The surface that the binder covers on this phage head completion protein, from Eubacteriales, runs from a helix near the start of the chain across several strands and their neighbouring loops, mixing aliphatic, aromatic and polar side chains. The binder is a helical miniprotein of 81 residues.

Target sequence: MSAIIRNFKPYTLQKRTKKQNKSGQWVYDWEDVKTIDIAIYPANYTILTSANQKYAESTNTGLTPEKDIKAEINRIYVNDNEVYEITFSNPIGKFTQLYLKQVIFNG

Starting binder: DLDEKAIKLLILIMQFLLFGEDEKEEQEKLLKEIQKLVKDFDSPELLKLFKEFVEAKNSDKEEAEEALDKIVDVIEEQEEE

Modelled complex:
């Protein structure tokens, strides 16, 4: 079994959806898209010290075979108290590298 | 742990591809980290592919991506033990 695949865990990929409320105002909600496999790790020193804001905001990096992930549209759902926002998605070769920001909610 | 080193190596290599000329300091730090990990694998094939990848990065992105795919193949053939 590949060393890469053994480190994958399942997560729910969500998509931001824009809807009009009763007053005609646009509001956002998150809808489940599918389950995807991701290996998530803490961001390394080079990322944490980068002057580039999209890298510097990241708390984690991830690796996934899923290709259709867009930072402005998607996020990673872990549970009711934890999501990863996607600051950047880098699809290359067989994999997509994700730059992630962990968001913890008070439960 | 060899599995975590393999994933870390791929993450760093893919990030190295992202950094441009305006991120030179980050590129140099990252290259040093990658070189250490590549040496830890003690694989002449991986070392050869990594050299090809570095040479291609600044001249031919398709060659760099092909070298990356071969690096992935070598890493996936590695046994846990």
């Amino acid at each position: 079994m590949s060393a890469i695949i053994r480190n994958f865990k399942p997560y729910t990929l969500q998509k931001r959806t824009k809807k009009q409320n009763k007053s005609g105002q646009w509001v956002y909600d998150w809808e489940d898209v599918k389950t995807i496999d991701i290996a998530i790790y803490p961001a390394n020193y080079t990322i944490l010290t980068s002057a580039n804001q999209k890298y510097a905001e990241s708390t984690n990096t991830g690796l996934t075979p899923e290709k259709d992930i867009k930072a402005e549209i998607n996020r990673i759902y872990v549970n009711d108290n934890e999501v990863y926002e996607i600051t950047f998605s880098n699809p290359i070769g067989k994999f997509t590298q994700l730059y992630l920001k962990q968001v913890i909610f008070n439960g | 742990d060899l599995d975590e080193k393999a994933i870390k190596l791929l993450i760093l290599i893919m990030q190295f591809l992202l950094f441009g000329e305006d991120e030179k300091e980050e590129q140099e730090k990252l290259l040093k980290e990658i070189q250490k990990l590549v040496k830890d694998f003690d694989s002449p094939e991986l070392l050869k592919l990594f050299k090809e990848f570095v040479e291609a990065k600044n001249s031919d992105k398709e060659e760099a991506e092909e070298a990356l795919d071969k690096i992935v193949d070598v890493i996936e053939e590695q046994e846990e033990e």

Nothing here is measured in a laboratory: every structure is predicted, and every effect is judged by computation. Each step makes two substitutions in the current lead, the best binder so far, so their separate contributions can only be inferred.

## Step 1: positions 11 and 68

The binder changes from I to L at position 11 and from L to F at position 68. I11 makes a backbone hydrogen bond with target Q97, while L68 only grazes target I92. Predicted affinity rises sharply, and the variant becomes the current lead. L11 keeps the bond and lies against target L63 and Q97, and F68 covers target I92 and F95. Both probably fit this largely nonpolar surface more closely.

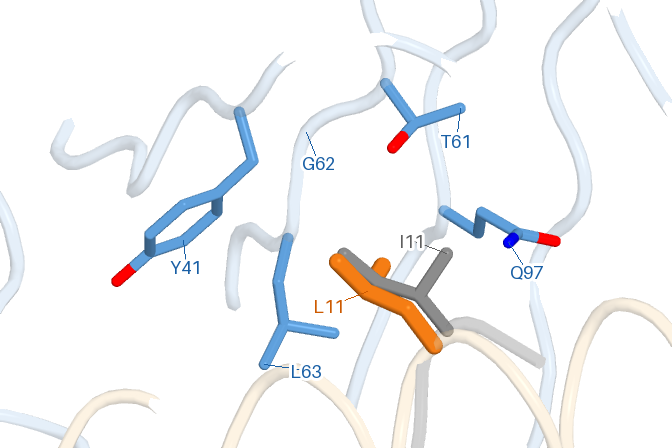
I to L at position 11, with the old side chain gray, the new one orange, and target residues including Y41, L63 and Q97 blue. Only one of the repeated predictions is pictured each time, with dashes for its possible hydrogen bonds; the text goes by what most predictions agree on, which may be fewer bonds.

## Step 2: positions 14 and 65

Next come M to S at position 14 and E to I at position 65. M14 nestles among target L63, I92, F95, T96 and Q97, with a backbone hydrogen bond to N90; E65 touches target I92 and bonds to the G93 backbone. The modelled interaction gets weaker, and the lead stands. S14 retains only target I92 and Q97, hydrogen bonding to the latter, while I65 skims target G93. A new polar bond apparently cannot replace the lost contacts.

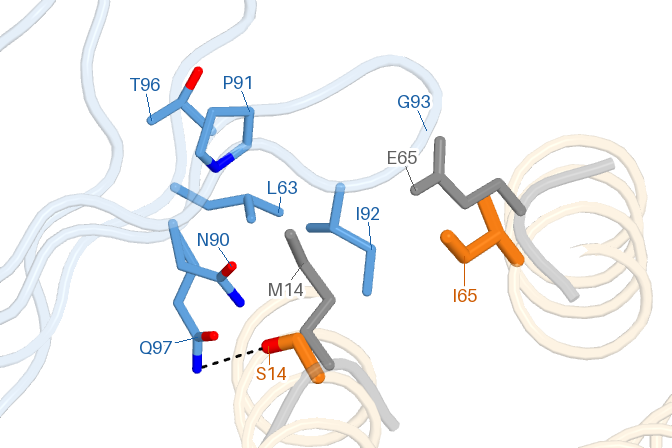
M to S at position 14 and E to I at position 65, near target I92, G93 and Q97.

## Step 3: positions 11 and 14

L to S at position 11 and M to T at position 14 replace two residues that share target L63 and Q97. Predicted affinity falls steeply, so neither is kept. S11 hardly reaches the target, and T14 meets only its I92 and Q97. Short polar side chains probably leave target L63 poorly covered.

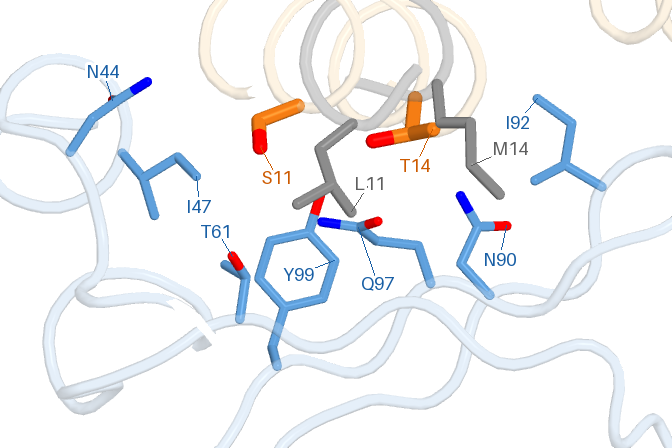
L to S at position 11 and M to T at position 14, with target T61, I92 and Q97.

## Step 4: positions 15 and 76

This step pairs Q to I at position 15 with E to D at position 76. Q15 hydrogen bonds to target N44 and touches I47; E76 bonds to target S2 and touches I4. The result is a weaker modelled interaction, and the pair is dropped. I15 contacts target T46 and Y99 but has no polar group for N44, and the shorter D76 keeps only the bond to target S2. Either loss could be responsible.

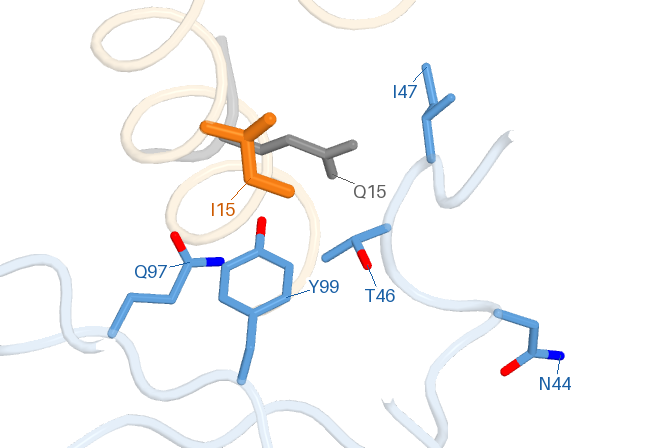
Q to I at position 15, beside target N44, T46 and Y99.

## Step 5: positions 3 and 29

The substitutions are D to M at position 3 and K to I at position 29. D3 touches target A3 and forms a salt bridge with R6, whereas K29 has no lasting partner. Predicted affinity rises, and both enter the lead. M3 rests on target I4 and I29 on target T46, which also gains a hydrogen bond from binder Q15. These gains seem to outweigh the salt bridge.

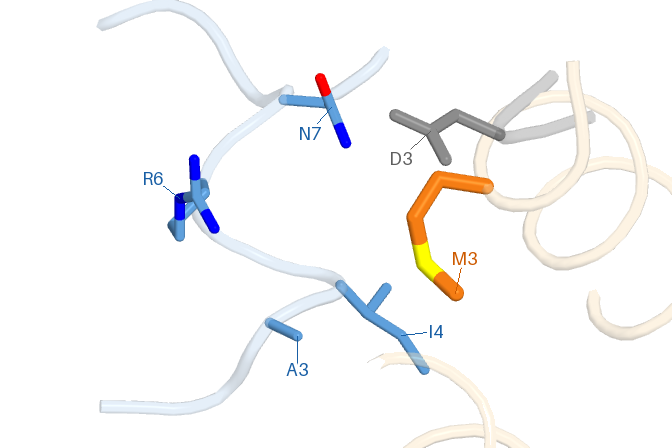
D to M at position 3, with target A3, I4 and R6.

## Step 6: positions 14 and 18

M to P at position 14 accompanies L to A at position 18. M14 fills the site around target L63 and F95, and L18 sits against target Y55, F88, N90 and Y99. The modelled interaction gets much weaker, leaving the lead unchanged. P14 makes only glancing contact, and A18 has just a backbone hydrogen bond with target Y55. Both sites lose bulk, and proline may also distort the binder's first helix.

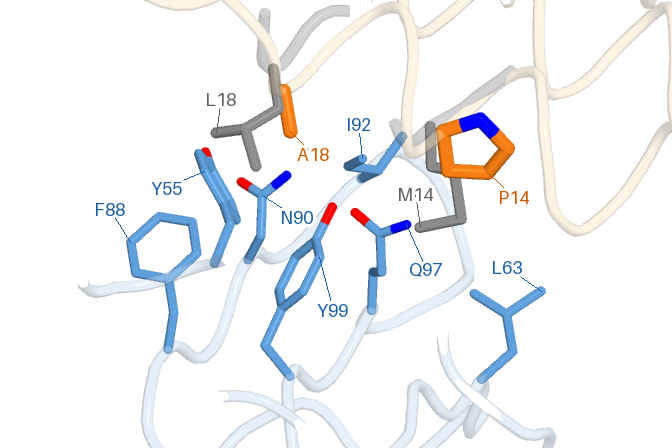
M to P at position 14 and L to A at position 18, among target Y55, L63, F88 and I92.

## Step 7: positions 14 and 73

Here M to N at position 14, facing target L63 and F95, joins D to Y at position 73, where aspartate forms a salt bridge with target K94. A large fall in predicted affinity rules the pair out. N14 reaches only target I92 and Q97, and Y73 finds no stable partner. Asparagine is probably too short and polar here, although the lost charge may also matter.

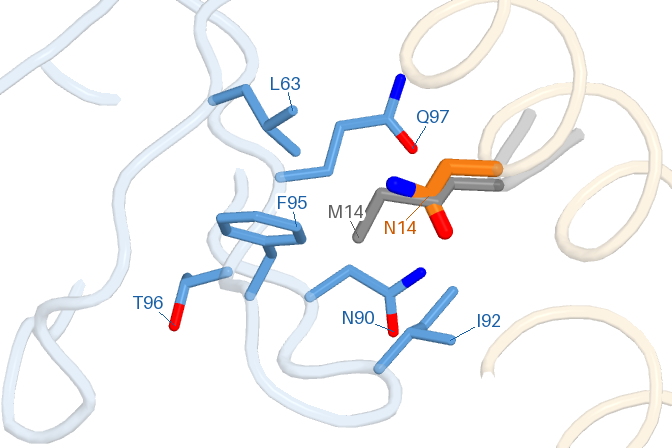
M to N at position 14, with target L63, I92 and F95.

## Step 8: positions 15 and 19

The variant carries Q to N at position 15 and F to Q at position 19. Q15 bonds to target N44 and T46, and F19 leans on target Y55. Predicted affinity is essentially unchanged, and the lead is retained. N15 hydrogen bonds to target Q97, Y99 and the T46 backbone, while Q19 makes no persistent contact. The shorter amide appears to find alternative partners, perhaps offsetting the loss of the ring.

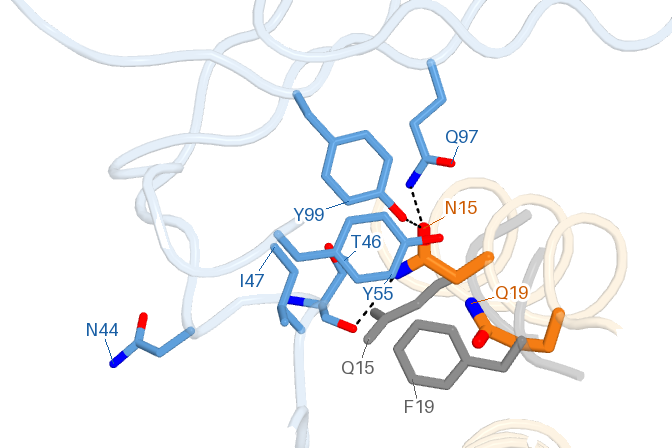
Q to N at position 15 and F to Q at position 19, near target T46, Y55, Q97 and Y99.

## Step 9: positions 14 and 76

M to P at position 14 is now combined with E to N at position 76. M14 spans target L63, I92 and F95, and E76 engages target S2 and I4. The modelled interaction weakens greatly, and both are discarded. P14 holds only target I92 and Q97, and N76 merely brushes the target. Binder L10 and L11 also lose contacts, suggesting a disturbance along the helix.

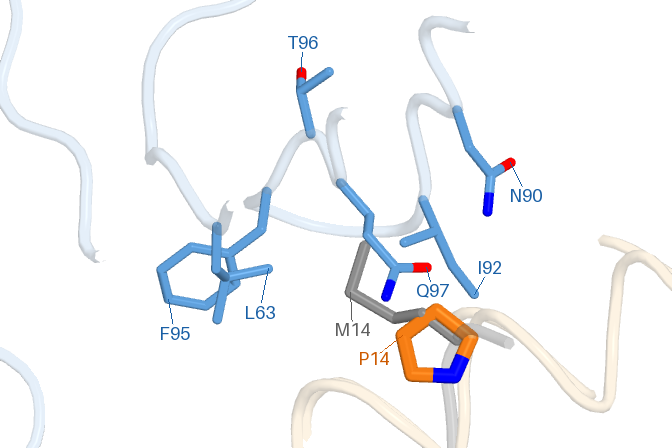
M to P at position 14, beside target L63, I92 and Q97.

## Step 10: positions 12 and 23

This step makes L to S at position 12 and E to L at position 23. L12 scarcely meets target N44, while E23, in a loop, hydrogen bonds to target N52 and Y55. Predicted affinity drops far below that of the lead, which stays. The variant cannot be placed reliably on the target, so its contacts offer no explanation.

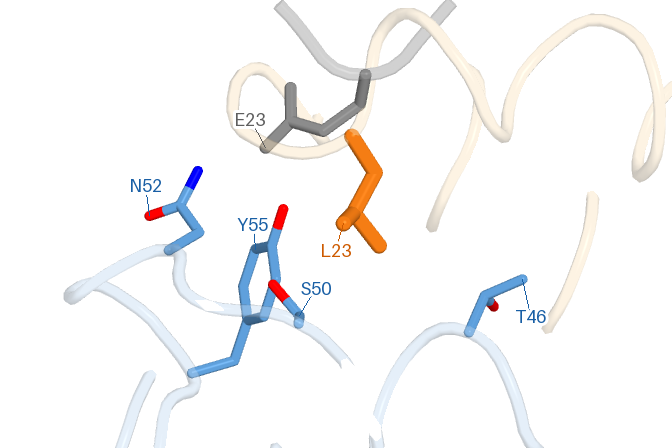
E to L at position 23, with the variant overlaid on the lead's pose near target N52 and Y55.

## Step 11: positions 17 and 69

L to I at position 17 comes with D to N at position 69. L17 touches target I92; D69 touches target G93 and K94 and bonds to the latter's backbone. The modelled interaction holds about level, and neither is adopted. I17 still meets target I92, and N69 preserves the backbone bond, which presumably needs no charge.

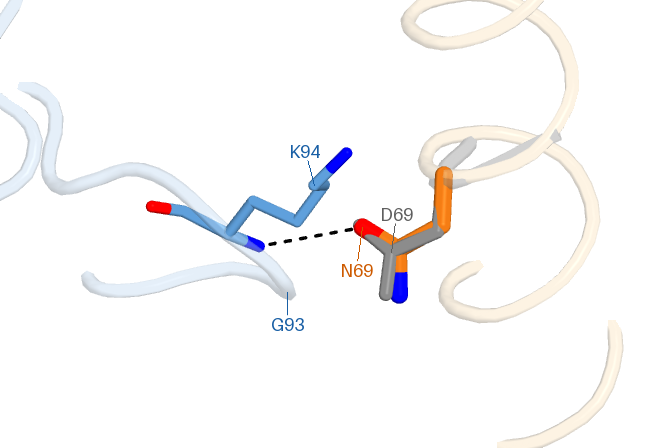
D to N at position 69, with target G93 and K94.

## Step 12: positions 18 and 26

The changes are L to P at position 18 and E to H at position 26. L18 occupies the aromatic patch of target Y55, F88 and Y99, and E26 lies on target T46. Predicted affinity falls, and the variant is set aside. P18 contacts only target I92, while H26 reaches target I47 and T49. The vacated patch and the lost hydrogen bonds of binder Q15 probably outweigh that gain.

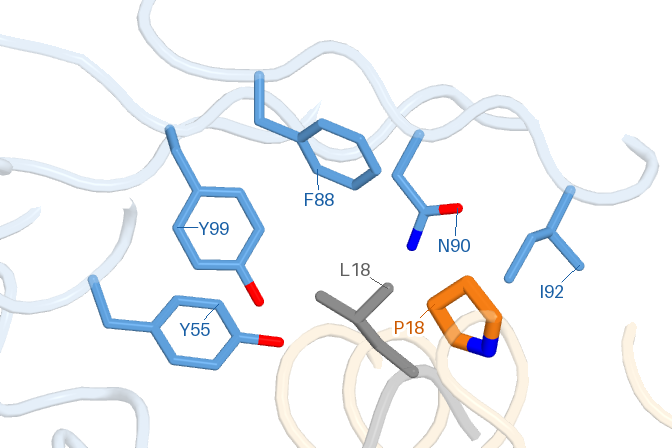
L to P at position 18, among target Y55, F88, I92 and Y99.

## Step 13: positions 26 and 59

E to A at position 26 is tried with S to T at position 59. E26 touches target T46, and S59 has no regular target contact. The modelled interaction gets stronger, making this the current lead. A26 still touches target T46, T59 remains unengaged, and binder E23 shifts its hydrogen bonding from target N52 and Y55 to S50. These contacts do not clearly explain the gain.

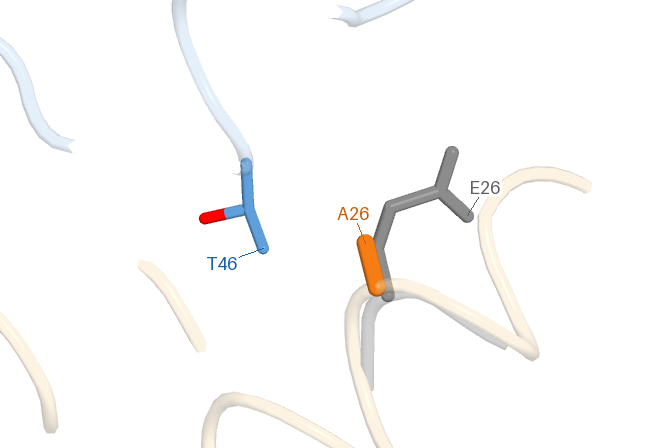
E to A at position 26, next to target T46.

## Step 14: positions 4 and 18

The binder receives E to D at position 4 and L to R at position 18. E4 rests against target Y41, and L18 against the aromatic patch. Predicted affinity declines, so the lead is unaltered. D4 hydrogen bonds to target Y41; R18 bonds to target Y55 and keeps F88 and N90, but loses Y99. The patch may accommodate a charge less well than a leucine.

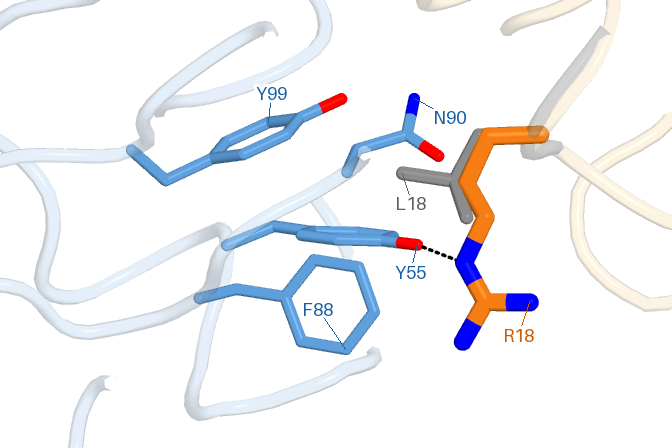
L to R at position 18, with target Y55, F88, N90 and Y99.

## Step 15: positions 15 and 72

Q to I at position 15 is paired with V to S at position 72. Q15 bonds to target N44 and T46, and V72 abuts target F95. The modelled interaction is far weaker, and neither is carried forward. Both new residues only skim the target, and binder L10 also loses target F95. Lost hydrogen bonds and a less covered ring probably add together.

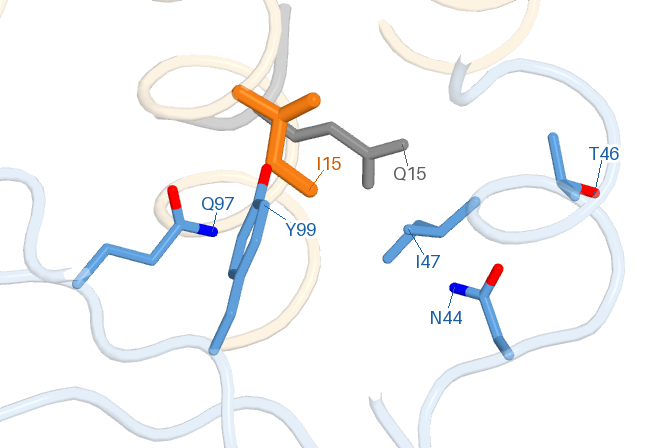
Q to I at position 15, near target N44, T46 and I47.

## Step 16: positions 4 and 10

This variant has E to W at position 4 and L to M at position 10. E4 contacts target Y41, and L10 bridges target L63 and F95. Predicted affinity falls heavily, and the lead remains. W4 grazes target Y45, and M10 meets target I4. Binder I7, K8 and L11 now touch target Y45 too, suggesting that the interface has rearranged.

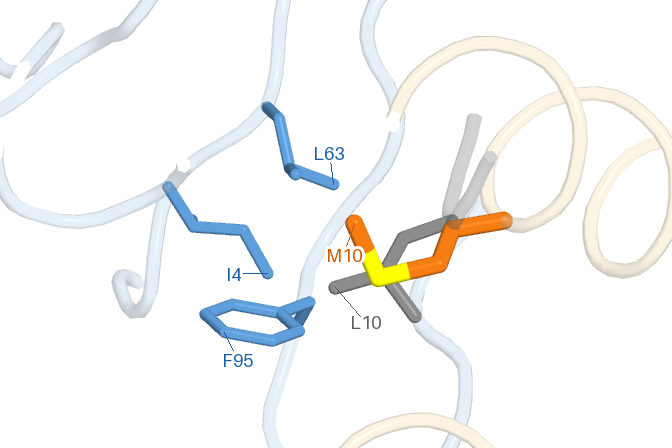
L to M at position 10, with target I4, L63 and F95.

## Step 17: positions 29 and 73

I to N at position 29 joins D to Q at position 73. I29 lies against target Y45 and T46, and D73 pairs with target K94. The modelled interaction weakens, and both are rejected. N29 hardly reaches target T46, and Q73 has no consistent partner. Lost nonpolar contact or the lost charge could account for this, even though binder E76 takes over the salt bridge.

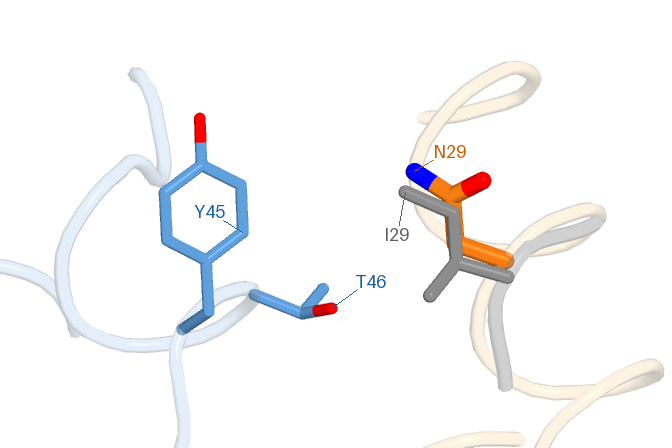
I to N at position 29, beside target Y45 and T46.

## The resulting design

The best design is the lead from step 13, with a predicted affinity far above that of the start. It carries the new residues M3, L11, A26, I29, T59 and F68.

Final binder: DLMEKAIKLLLLIMQFLLFGEDEKEAQEILLKEIQKLVKDFDSPELLKLFKEFVEAKNTDKEEAEEAFDKIVDVIEEQEEE

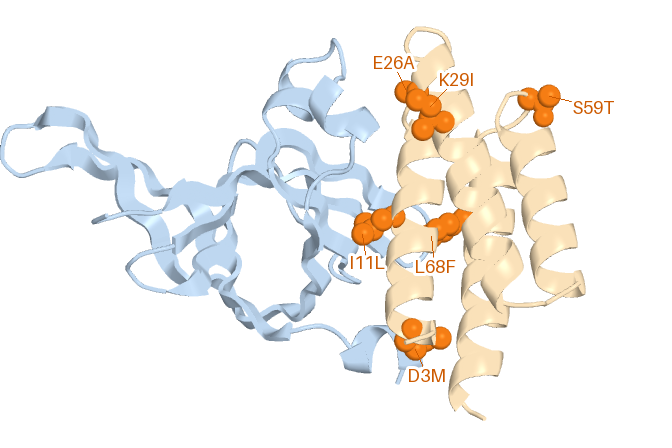
The final complex, with the target pale blue, the binder pale orange, and side chains that differ from the start as orange spheres.

The predictions favor a binder whose first helix lays nonpolar side chains across the target's strands. Binder L10, L11 and M14 cover target L63, and binder L18 meets target Y55, F88 and Y99. Every variant replacing M14 or L18 loses predicted affinity, although each also carries a second substitution. Binder F68 and V72 extend the nonpolar cover over target F95.

Around this core, the predictions favor a hydrogen-bonding amide at binder position 15, nonpolar residues at 3 and 29, and possibly a small one at 26. More tentatively, they favor keeping the acidic residues at 73 and 76, facing target K94 and S2. They disfavor proline in the first helix, short polar residues at 11, 14 or 72, isoleucine at 15, and a small or charged side chain at 18.